Side-chain changes in an antibody against a Bacillales XRE family regulator

The target was an XRE family transcriptional regulator from Bacillales, possibly a single domain of it.

Target sequence: MSNIVEEHRKKLEKSQEEIATHLGISRQHYNAIENNRSKPSVELAKALAEVLGISWTIFFDNEVNT

Starting antibody Fv, with heavy chain (HC) and light chain (LC) each numbered sequentially: VH: EVQLVQSGAEVKKPGSSVKVSCKASGGTLSKYWVNWVRQAPGQGLEWMGGILSKYGLTNYAQKFQGRVTITADESTSTAYMELSSLRSEDTAVYFCARTLELSFPTLAIWGQGTMVTVSS VL: QSVLTQPPSASGTPGLRVTISCSGSSSNIGDTAVNWYQHLPGTAPKLLIHSNNKRPSGVPDRFSGSKSGTSASLAISGLQSEDEADYYCAALDNDIVSVVFGGGTKLTVL

A model of the two together, with the target as the first chain:
């Protein structure tokens, strides 16, 4: 999977800083989420998904059934 | 046009709690950050925290962590700030402010302020 | 004691230009957008500038903002007696994930 989170942010023409500011988190924390180095809380994932126009389950989309 | 109307002035004793309300008319609060800012007499503005209630997100200033609780009631378009263990230094005017979309720190619409006096 | 540093007072002459400075750090002004608020004591603060240099609807174009490095400036041209107020800069600080304010500048119009 390419980085769908980054793709949708760029479609909105927003920087990582702008998204992080809206959600009340640091840019470093947002960068870690966007680059799959950190998992957001479910509440944060839903907020982020609505802003980005994606499914919130993308942040937890791994080999769950394996 | 959105207006924020806050509850009336309060006089409190040290050690007690205060809960200030902030009601939106002509609009909604749930999809916007609602922040709380205070100003003690002769002092500047001080951010206390905020809530994005649609997603259950809260942020609190470290200074107030453990003493402040910010909540909201979507059915009444009302946010609340409760400050506990009050001391004289908490005497201030308390403001609520709603943000612009995608702009957590940008306090666009302000309530009229609520004077809270803490004295023995 | 404020995280952002502003001069405590400033003065200007009607019709002329005044600037108010705001100094921060790499974790706030250096990394995030600066907002400015006008506050007439006894009233609610008013958003004057957002996103470093943007005016909300209803703010006259004689108010302008700028940012360079870890510092920001509010400029008021064509100064009027009604501009006499307290002015606050603010920004998100990315290290503490909090809104931080300057100490405020009391502007006197002489």
């Amino acid at each position: 999977m390419s980085n769908i989170v980054e793709e949708h942010r760029k479609k909105l023409e927003k920087s990582q800083e702008e998204i992080a500011t809206h959600l009340g988190i640091s840019r470093q924390h947002y960068n870690a989420i966007e680059n799959n180095r950190s998992k957001p809380s479910v509440e944060l994932a839903k907020a982020l998904a609505e802003v980005l126009g994606i499914s919130w389950t993308i942040f937890f989309d791994n080999e769950v059934n394996t | 046009e959105v207006q924020l109307v806050q509850s009336g002035a309060e006089v409190k004793k040290p050690g007690s709690s205060v809960k200030v309300s902030c009601k939106a008319s002509g609009g909604t609060l749930s999809k916007y950050w609602v922040n709380w800012v205070r100003q003690a007499p002769g002092q500047g503005l001080e951010w206390m925290g905020g809530i994005l209630s649609k997603y259950g997100l809260t942020n609190y200033a470290q200074k107030f962590q453990g003493r402040v609780t910010i909540t909201a009631d979507e059915s009444t378009s009302t946010a609340y700030m409760e400050l506990s263990s009050l001391r004289s230094e908490d005497t201030a005017v308390y403001f609520c402010a709603r943000t612009l979309e995608l702009s957590f720190p940008t306090l666009a619409i302000w309530g009229q302020g609520t004077m809270v006096t803490v004295s023995s | 004691q404020s995280v952002l540093t502003q001069p405590p007072s400033a003065s200007g002459t009607p019709g002329l230009r005044v600037t108010i400075s705001c100094s921060g750090s790499s974790s706030n002004i250096g990394d995030t957008a600066v907002n400015w608020y006008q506050h007439l004591p006894g009233t609610a603060p008013k958003l004057l500038i957002h996103s470093n240099n943007k005016r909300p609807s209803g703010v006259p174009d004689r108010f302008s903002g700028s940012k360079s490095g870890t510092s920001a400036s509010l400029a008021i041209s064509g100064l009027q007696s009604e501009d006499e107020a307290d002015y606050y800069c603010a920004a998100l600080d990315n290290d503490i994930v909090s809104v931080v304010f300057g100490g405020g500048t009391k502007l006197t119009v002489l």

All structures and binding changes here are a computational model's predictions, not experimental observations.

Trial 1. LC N94A, in CDR-L3, was predicted to be neutral. The asparagine had only grazed target E17 and the stretch from I25 to Q28, so there was probably little to lose. The alanine variant could not be placed reliably on the target, and the starting design remained the current lead.

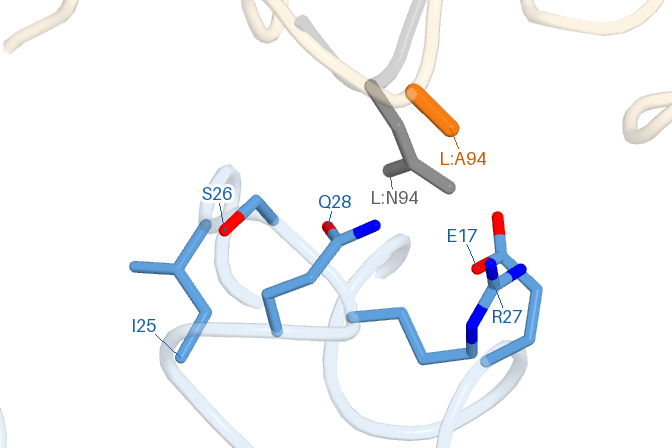
LC N94A near target E17 and I25 to Q28, with the old side chain in gray, the new one in orange and target residues in blue. The close-ups each come from a single predicted structure, whose polar contacts are dashed; the discussion ignores those that don't recur across predictions.

Trial 2. HC Y55D, in CDR-H2, was predicted to be deleterious and was dropped. The tyrosine had lain against target K46, A47 and E50 on a helix and hydrogen-bonded to E50. The variant's pose was uncertain, but aspartate offers far less packing surface and could have put a negative charge beside that glutamate.

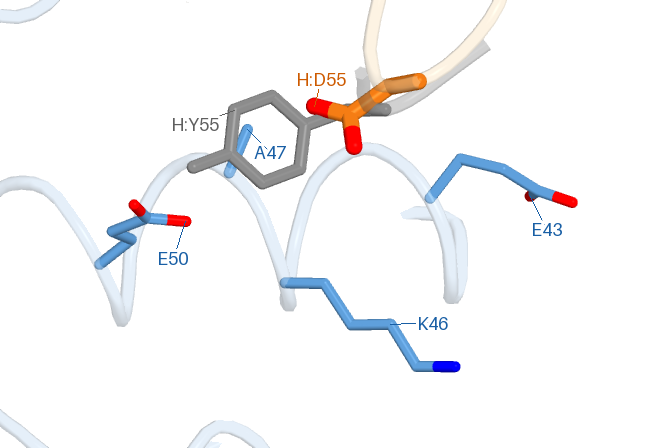
HC Y55D, overlaid on the earlier design's pose, with target E43, K46, A47 and E50.

Trial 3. The prediction for LC L92F, in CDR-L3, was beneficial, and this variant became the current lead. Leucine had rested on target T21 alone, whereas phenylalanine also covered G24 and I25 in the adjoining loop. Glycine leaves the backbone exposed, which likely suited a broad, flat ring.

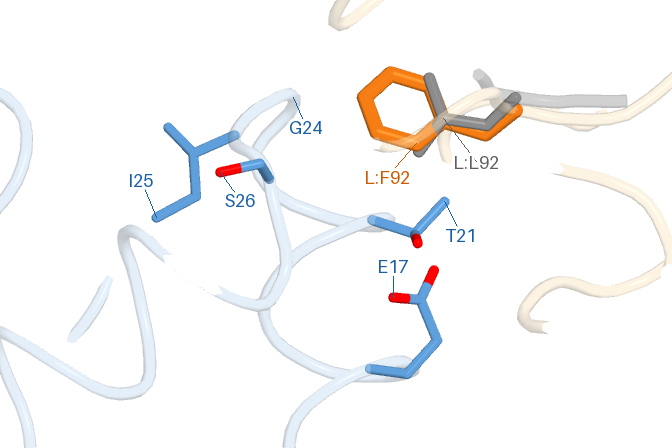
LC L92F with target T21, G24 and I25.

Trial 4. HC L57R + HC L102T + LC D31P + LC T32D was predicted to be strongly deleterious and was discarded. HC L57 had contacted target E43 and L44, while HC L102 had touched target V51 and hydrogen-bonded through its backbone to H22. LC D31 had formed a salt bridge with target R27, and LC T32 had sat against target E17. No dependable pose emerged. Lost nonpolar packing, a lost salt bridge and a new acid near E17 were all plausible causes, but could not be separated.

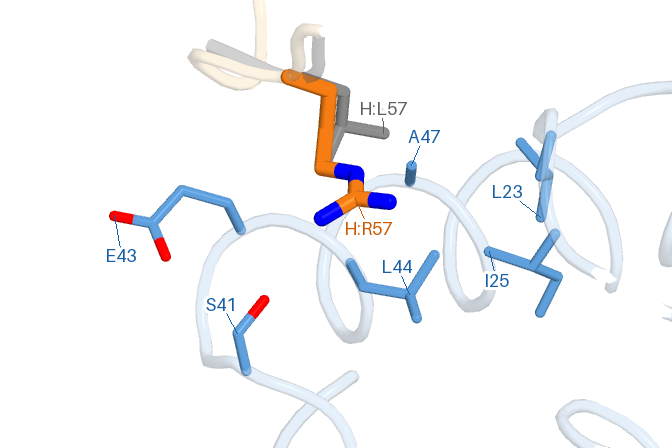
HC L57R, overlaid on the earlier design's pose, with target L23, E43, L44 and A47.

Trial 5. LC N94R was also predicted to be strongly deleterious, leaving the current lead unchanged. In that lead, the asparagine hydrogen-bonded to target E17 and to the backbone of R27. The variant's placement was unresolved, though a long, positive side chain may have been hard to fit beside the target's own arginine.

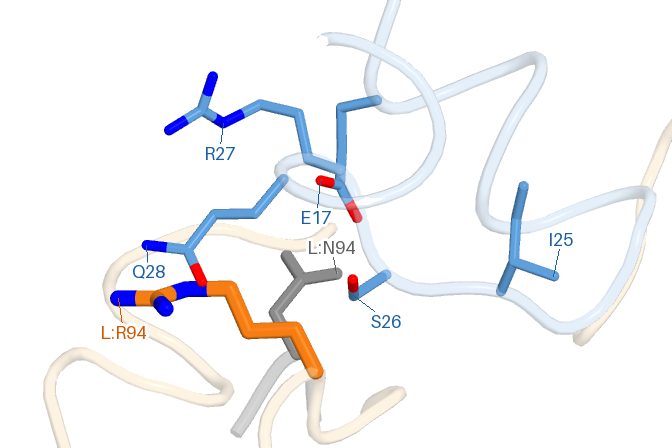
LC N94R with target E17, S26, R27 and Q28.

Trial 6. HC F104S, in CDR-H3, came out neutral in the prediction and was not kept. The ring had lain over target H22 and G24, while serine only brushed T21. Losing those contacts at no clear cost suggested that the ring was not essential in this background.

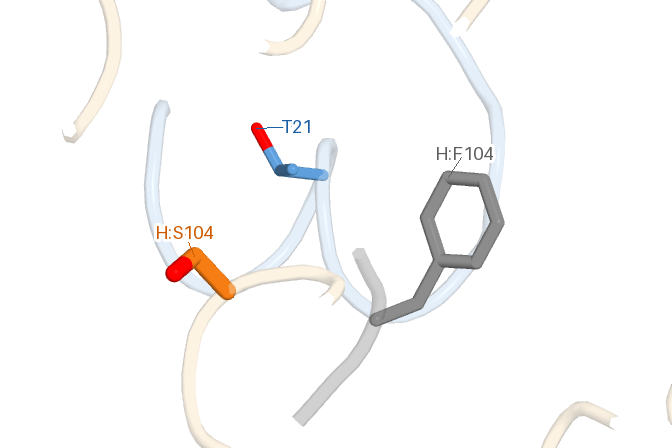
HC F104S near target T21, with the old binder overlaid on the new pose.

Trial 7. HC L57I, in CDR-H2, was predicted to be deleterious and was set aside. Leucine had nestled against target E43 and L44, but isoleucine made only a glancing contact with L23. HC W33 gained packing with target H22, while target G24 lost both its backbone hydrogen bond to HC N59 and its contact with HC F104. The two side chains are similarly hydrophobic, so isoleucine's branching close to the backbone may have shifted the fit.

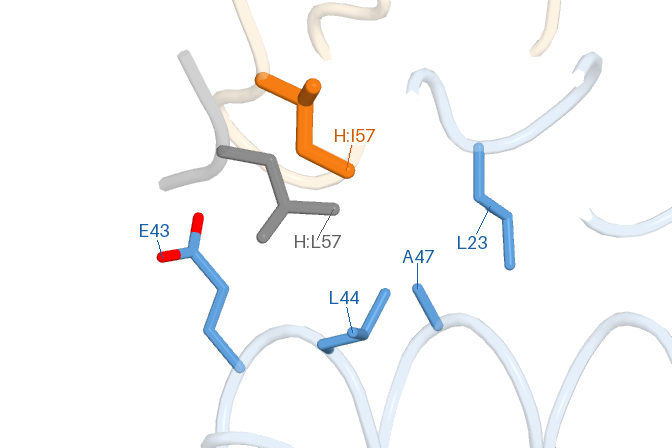
HC L57I with target L23, E43, L44 and A47.

Trial 8. LC N94D was predicted to be beneficial and joined LC L92F in the current lead. Aspartate kept the hydrogen bond to the backbone of target R27 and settled against S26 and R27, although the hydrogen bond to E17 gave way to a close approach of like charges. A small carboxylate is a good acceptor for a backbone NH, and that, with the positive R27 nearby, may have outweighed the repulsion.

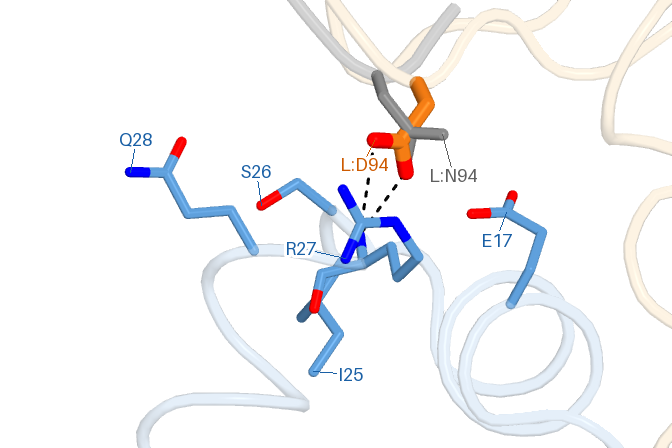
LC N94D with target E17, S26 and R27.

Trial 9. For HC Y55I the prediction was deleterious, so tyrosine stayed. Isoleucine still touched target K46 and A47 and added E43, but it could not hydrogen-bond to E50. The salt bridge from HC K54 to target E50 also disappeared. Together with the aspartate result, this suggested that the position needed tyrosine's reach and hydroxyl as well as nonpolar surface.

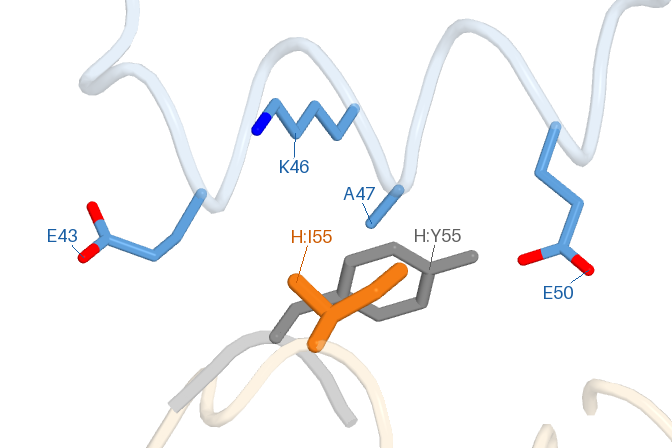
HC Y55I with target E43, K46, A47 and E50.

Trial 10. HC S103N, in CDR-H3, was predicted to be beneficial and was carried forward. Serine had hardly reached target H22, whereas asparagine rested against it. Next door, HC F104 gained a main-chain hydrogen bond to the backbone of H22, while LC D94 lost its packing against target R27. The slightly larger polar side chain probably helped seat CDR-H3 at the end of this helix.

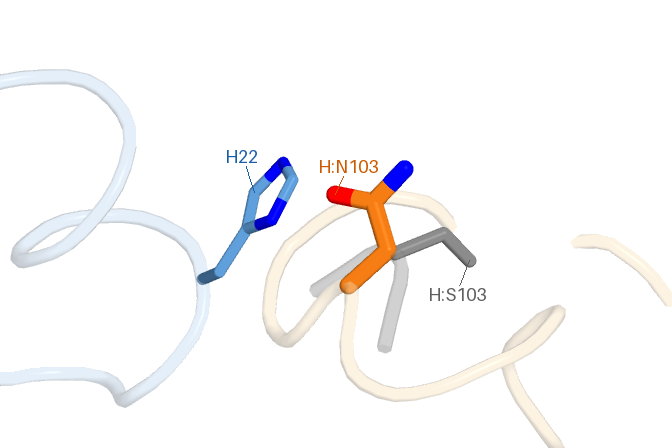
HC S103N with target H22.

Trial 11. HC L102W, in CDR-H3, was predicted to be strongly deleterious and was rejected. Leucine had contacted target E50 and V51. Tryptophan kept V51 but turned toward K14, I19 and H22, and both the packing of HC N103 and the backbone hydrogen bond of HC F104 with target H22 were lost. The bulky ring apparently made its own contacts at its neighbors' expense.

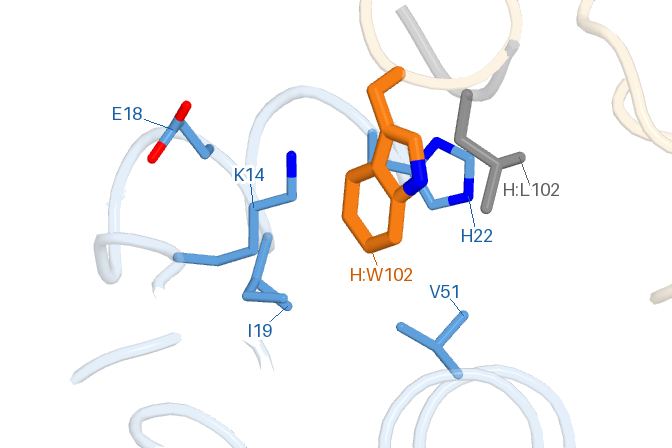
HC L102W with target K14, I19, H22 and V51, the old binder overlaid on the new pose.

Trial 12. A neutral effect was predicted for LC D31L, in CDR-L1, and the current lead stood. By now the aspartate lay against target E17 without its earlier salt bridge to R27. Leucine touched both residues, and LC D94 was no longer close to the charge of E17, but HC L102 lost contact with target V51. These gains and losses may have cancelled.

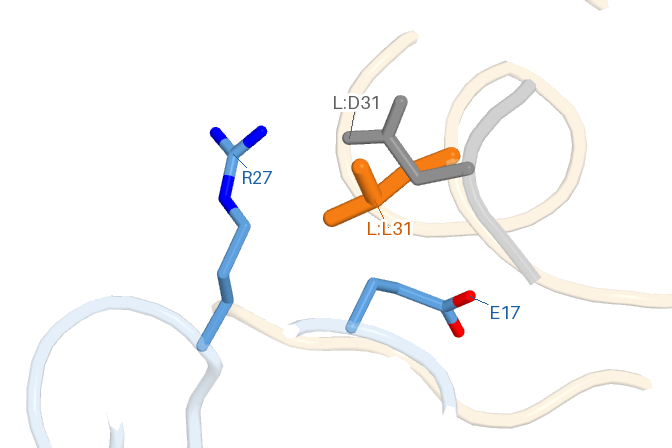
LC D31L with target E17 and R27.

Trial 13. HC F104Y was predicted to be strongly deleterious and was not adopted. Tyrosine covered target H22 and G24 as phenylalanine had, but the backbone hydrogen bond to H22 vanished, as did the contact between HC N103 and that histidine. LC D31 regained its salt bridge to target R27. Since serine had been tolerated in an earlier background, the trouble may have been fitting the extra hydroxyl without moving the loop.

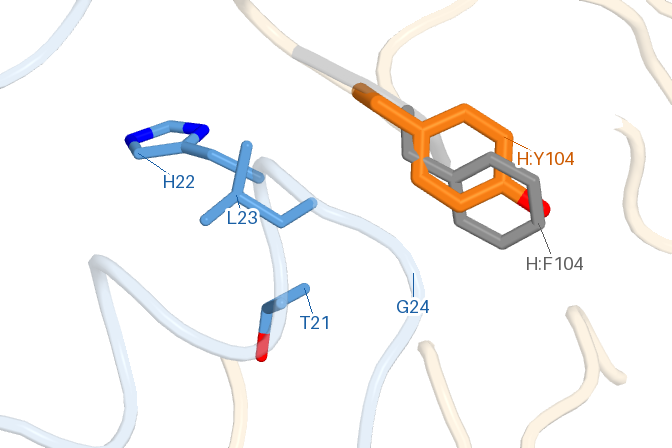
HC F104Y with target T21, H22, L23 and G24.

Trial 14. HC S53L + HC L57P + HC L102M + LC V99I was predicted to be beneficial, and the whole set entered the current lead. HC 53 and LC 99 had no persistent target contact before or after. Proline at HC 57 kept target E43 but let go of L44, and methionine at HC 102 added target A47 to E50 and V51. The salt bridge from HC K54 to target E50 was lost, along with the contact between LC F92 and target I25. Flexible methionine may have followed the helix surface better, but no single change could be credited.

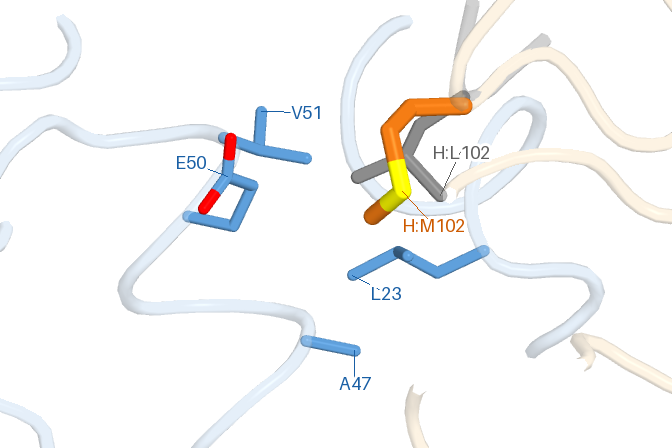
HC L102M with target L23, A47, E50 and V51.

Trial 15. The combination HC K31T + HC Y55F + HC M102R + HC F104L was predicted to be strongly deleterious and was discarded. In the current lead, target E50 had a salt bridge from HC K31 in CDR-H1, a hydrogen bond from HC Y55 and packing from HC M102, while HC F104 lay over target H22 and G24. The variant had no trustworthy pose. It removed the groups making those polar bonds to E50 and put a charge where methionine had met target A47 and V51, but each change's share was unknown.

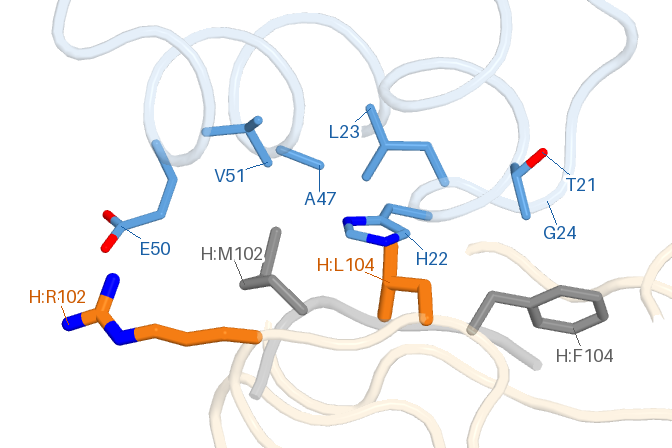
HC M102R + HC F104L, overlaid on the earlier design's pose, with target H22, G24, A47, E50 and V51.

Trial 16. HC M102G was predicted to be strongly deleterious, so methionine was retained. Glycine gave up target A47, E50 and V51 and only skimmed H22. HC W33 picked up target G24 and HC P57 picked up L44 and A47, but E50 lost its packing with HC K31 and its hydrogen bond to HC Y55. HC E101 moved away from that like charge, evidently too little compensation. Removing the side chain probably left a gap and loosened CDR-H3.

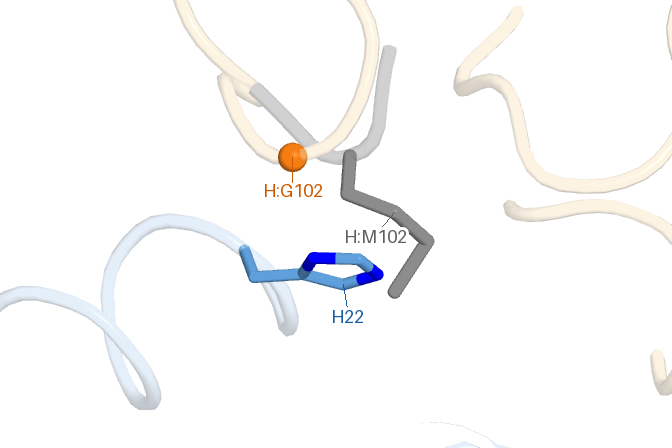
HC M102G near target H22, with the old binder overlaid on the new pose.

Trial 17. Restoring the starting residue with LC F92L was predicted to be strongly deleterious, and phenylalanine stayed. Leucine lost target G24 and scarcely met T21. HC M102 shifted from target A47 and E50 toward H22, gaining a backbone hydrogen bond there, while HC W33 gained target G24 and HC E101 moved away from E50. This agreed with trial 3 and suggested that the LC ring also helped position the HC.

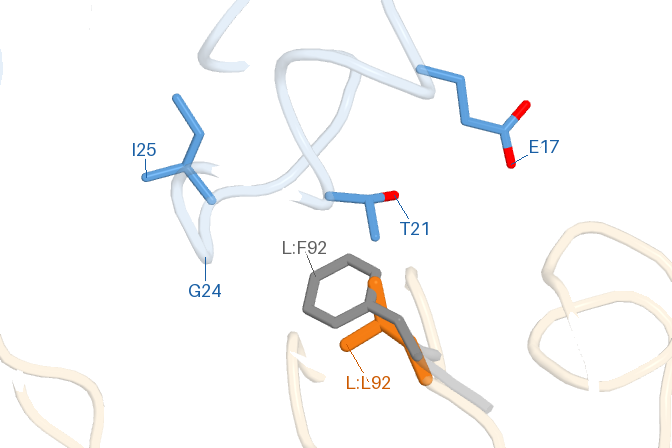
LC F92L with target T21, G24 and I25.

Trial 18. HC W33Y, in CDR-H1, was predicted to be deleterious and was dropped. Both rings lay against target L23, but tryptophan hydrogen-bonded to the backbone of H22 and tyrosine to that of L23. LC D31 gained contact with target E17, and LC F92 with I25. The larger indole and the position of its NH may have suited this helix end better.

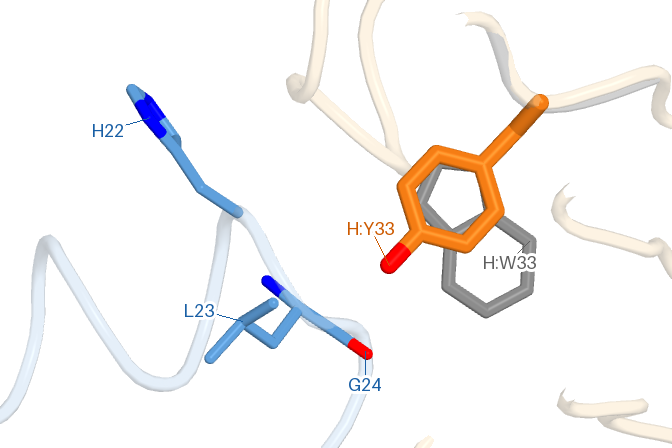
HC W33Y with target H22, L23 and G24.

The best design overall came from trial 14 and carried HC S53L + HC L57P + HC S103N + HC L102M + LC L92F + LC N94D + LC V99I. It was predicted to bind far better than the start, with a confidently modelled interface.

Final sequence: VH: EVQLVQSGAEVKKPGSSVKVSCKASGGTLSKYWVNWVRQAPGQGLEWMGGILLKYGPTNYAQKFQGRVTITADESTSTAYMELSSLRSEDTAVYFCARTLEMNFPTLAIWGQGTMVTVSS VL: QSVLTQPPSASGTPGLRVTISCSGSSSNIGDTAVNWYQHLPGTAPKLLIHSNNKRPSGVPDRFSGSKSGTSASLAISGLQSEDEADYYCAAFDDDIVSIVFGGGTKLTVL

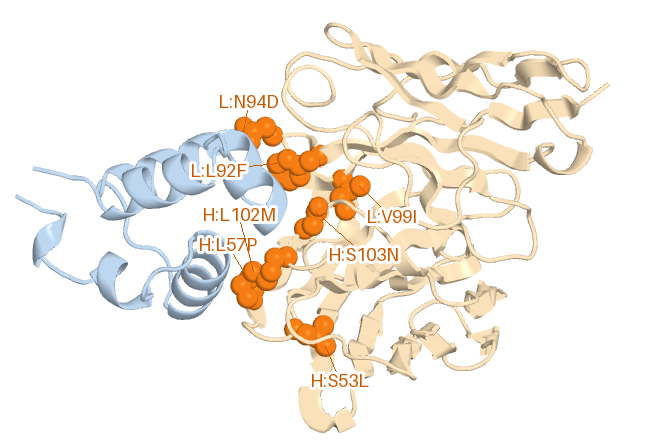
The whole final complex, with the target in pale blue, the binder in pale orange and side chains that differ from the start as orange spheres.

The predictions favored a close fit around target T21 to G24, where a helix runs into a loop. Phenylalanine was preferred to leucine at LC 92, over T21 and G24. At target H22, tryptophan at HC 33 beat tyrosine, and asparagine at HC 103 beat serine. Backbone hydrogen bonds from HC W33 and HC F104 to target H22, and from HC N59 to target G24, completed this patch. Farther along, a small acid at LC 94 suited the backbone of target R27 despite the nearby E17.

On the target helix spanning E43 to V51, the predictions favored tyrosine at HC 55, for both packing and a hydrogen bond to E50, with HC K31 supplying a salt bridge in the final model. HC 102 did best with a medium-sized nonpolar side chain against target E50 and V51, although methionine there, like proline at HC 57, was only tested as part of a group.

The substitutions to avoid, by these predictions, were tryptophan or glycine at HC 102, tyrosine at HC 104, aspartate or isoleucine at HC 55, isoleucine at HC 57 and arginine at LC 94. Extra contacts generally did not pay when they came with the loss of hydrogen bonds to target H22, G24 or E50.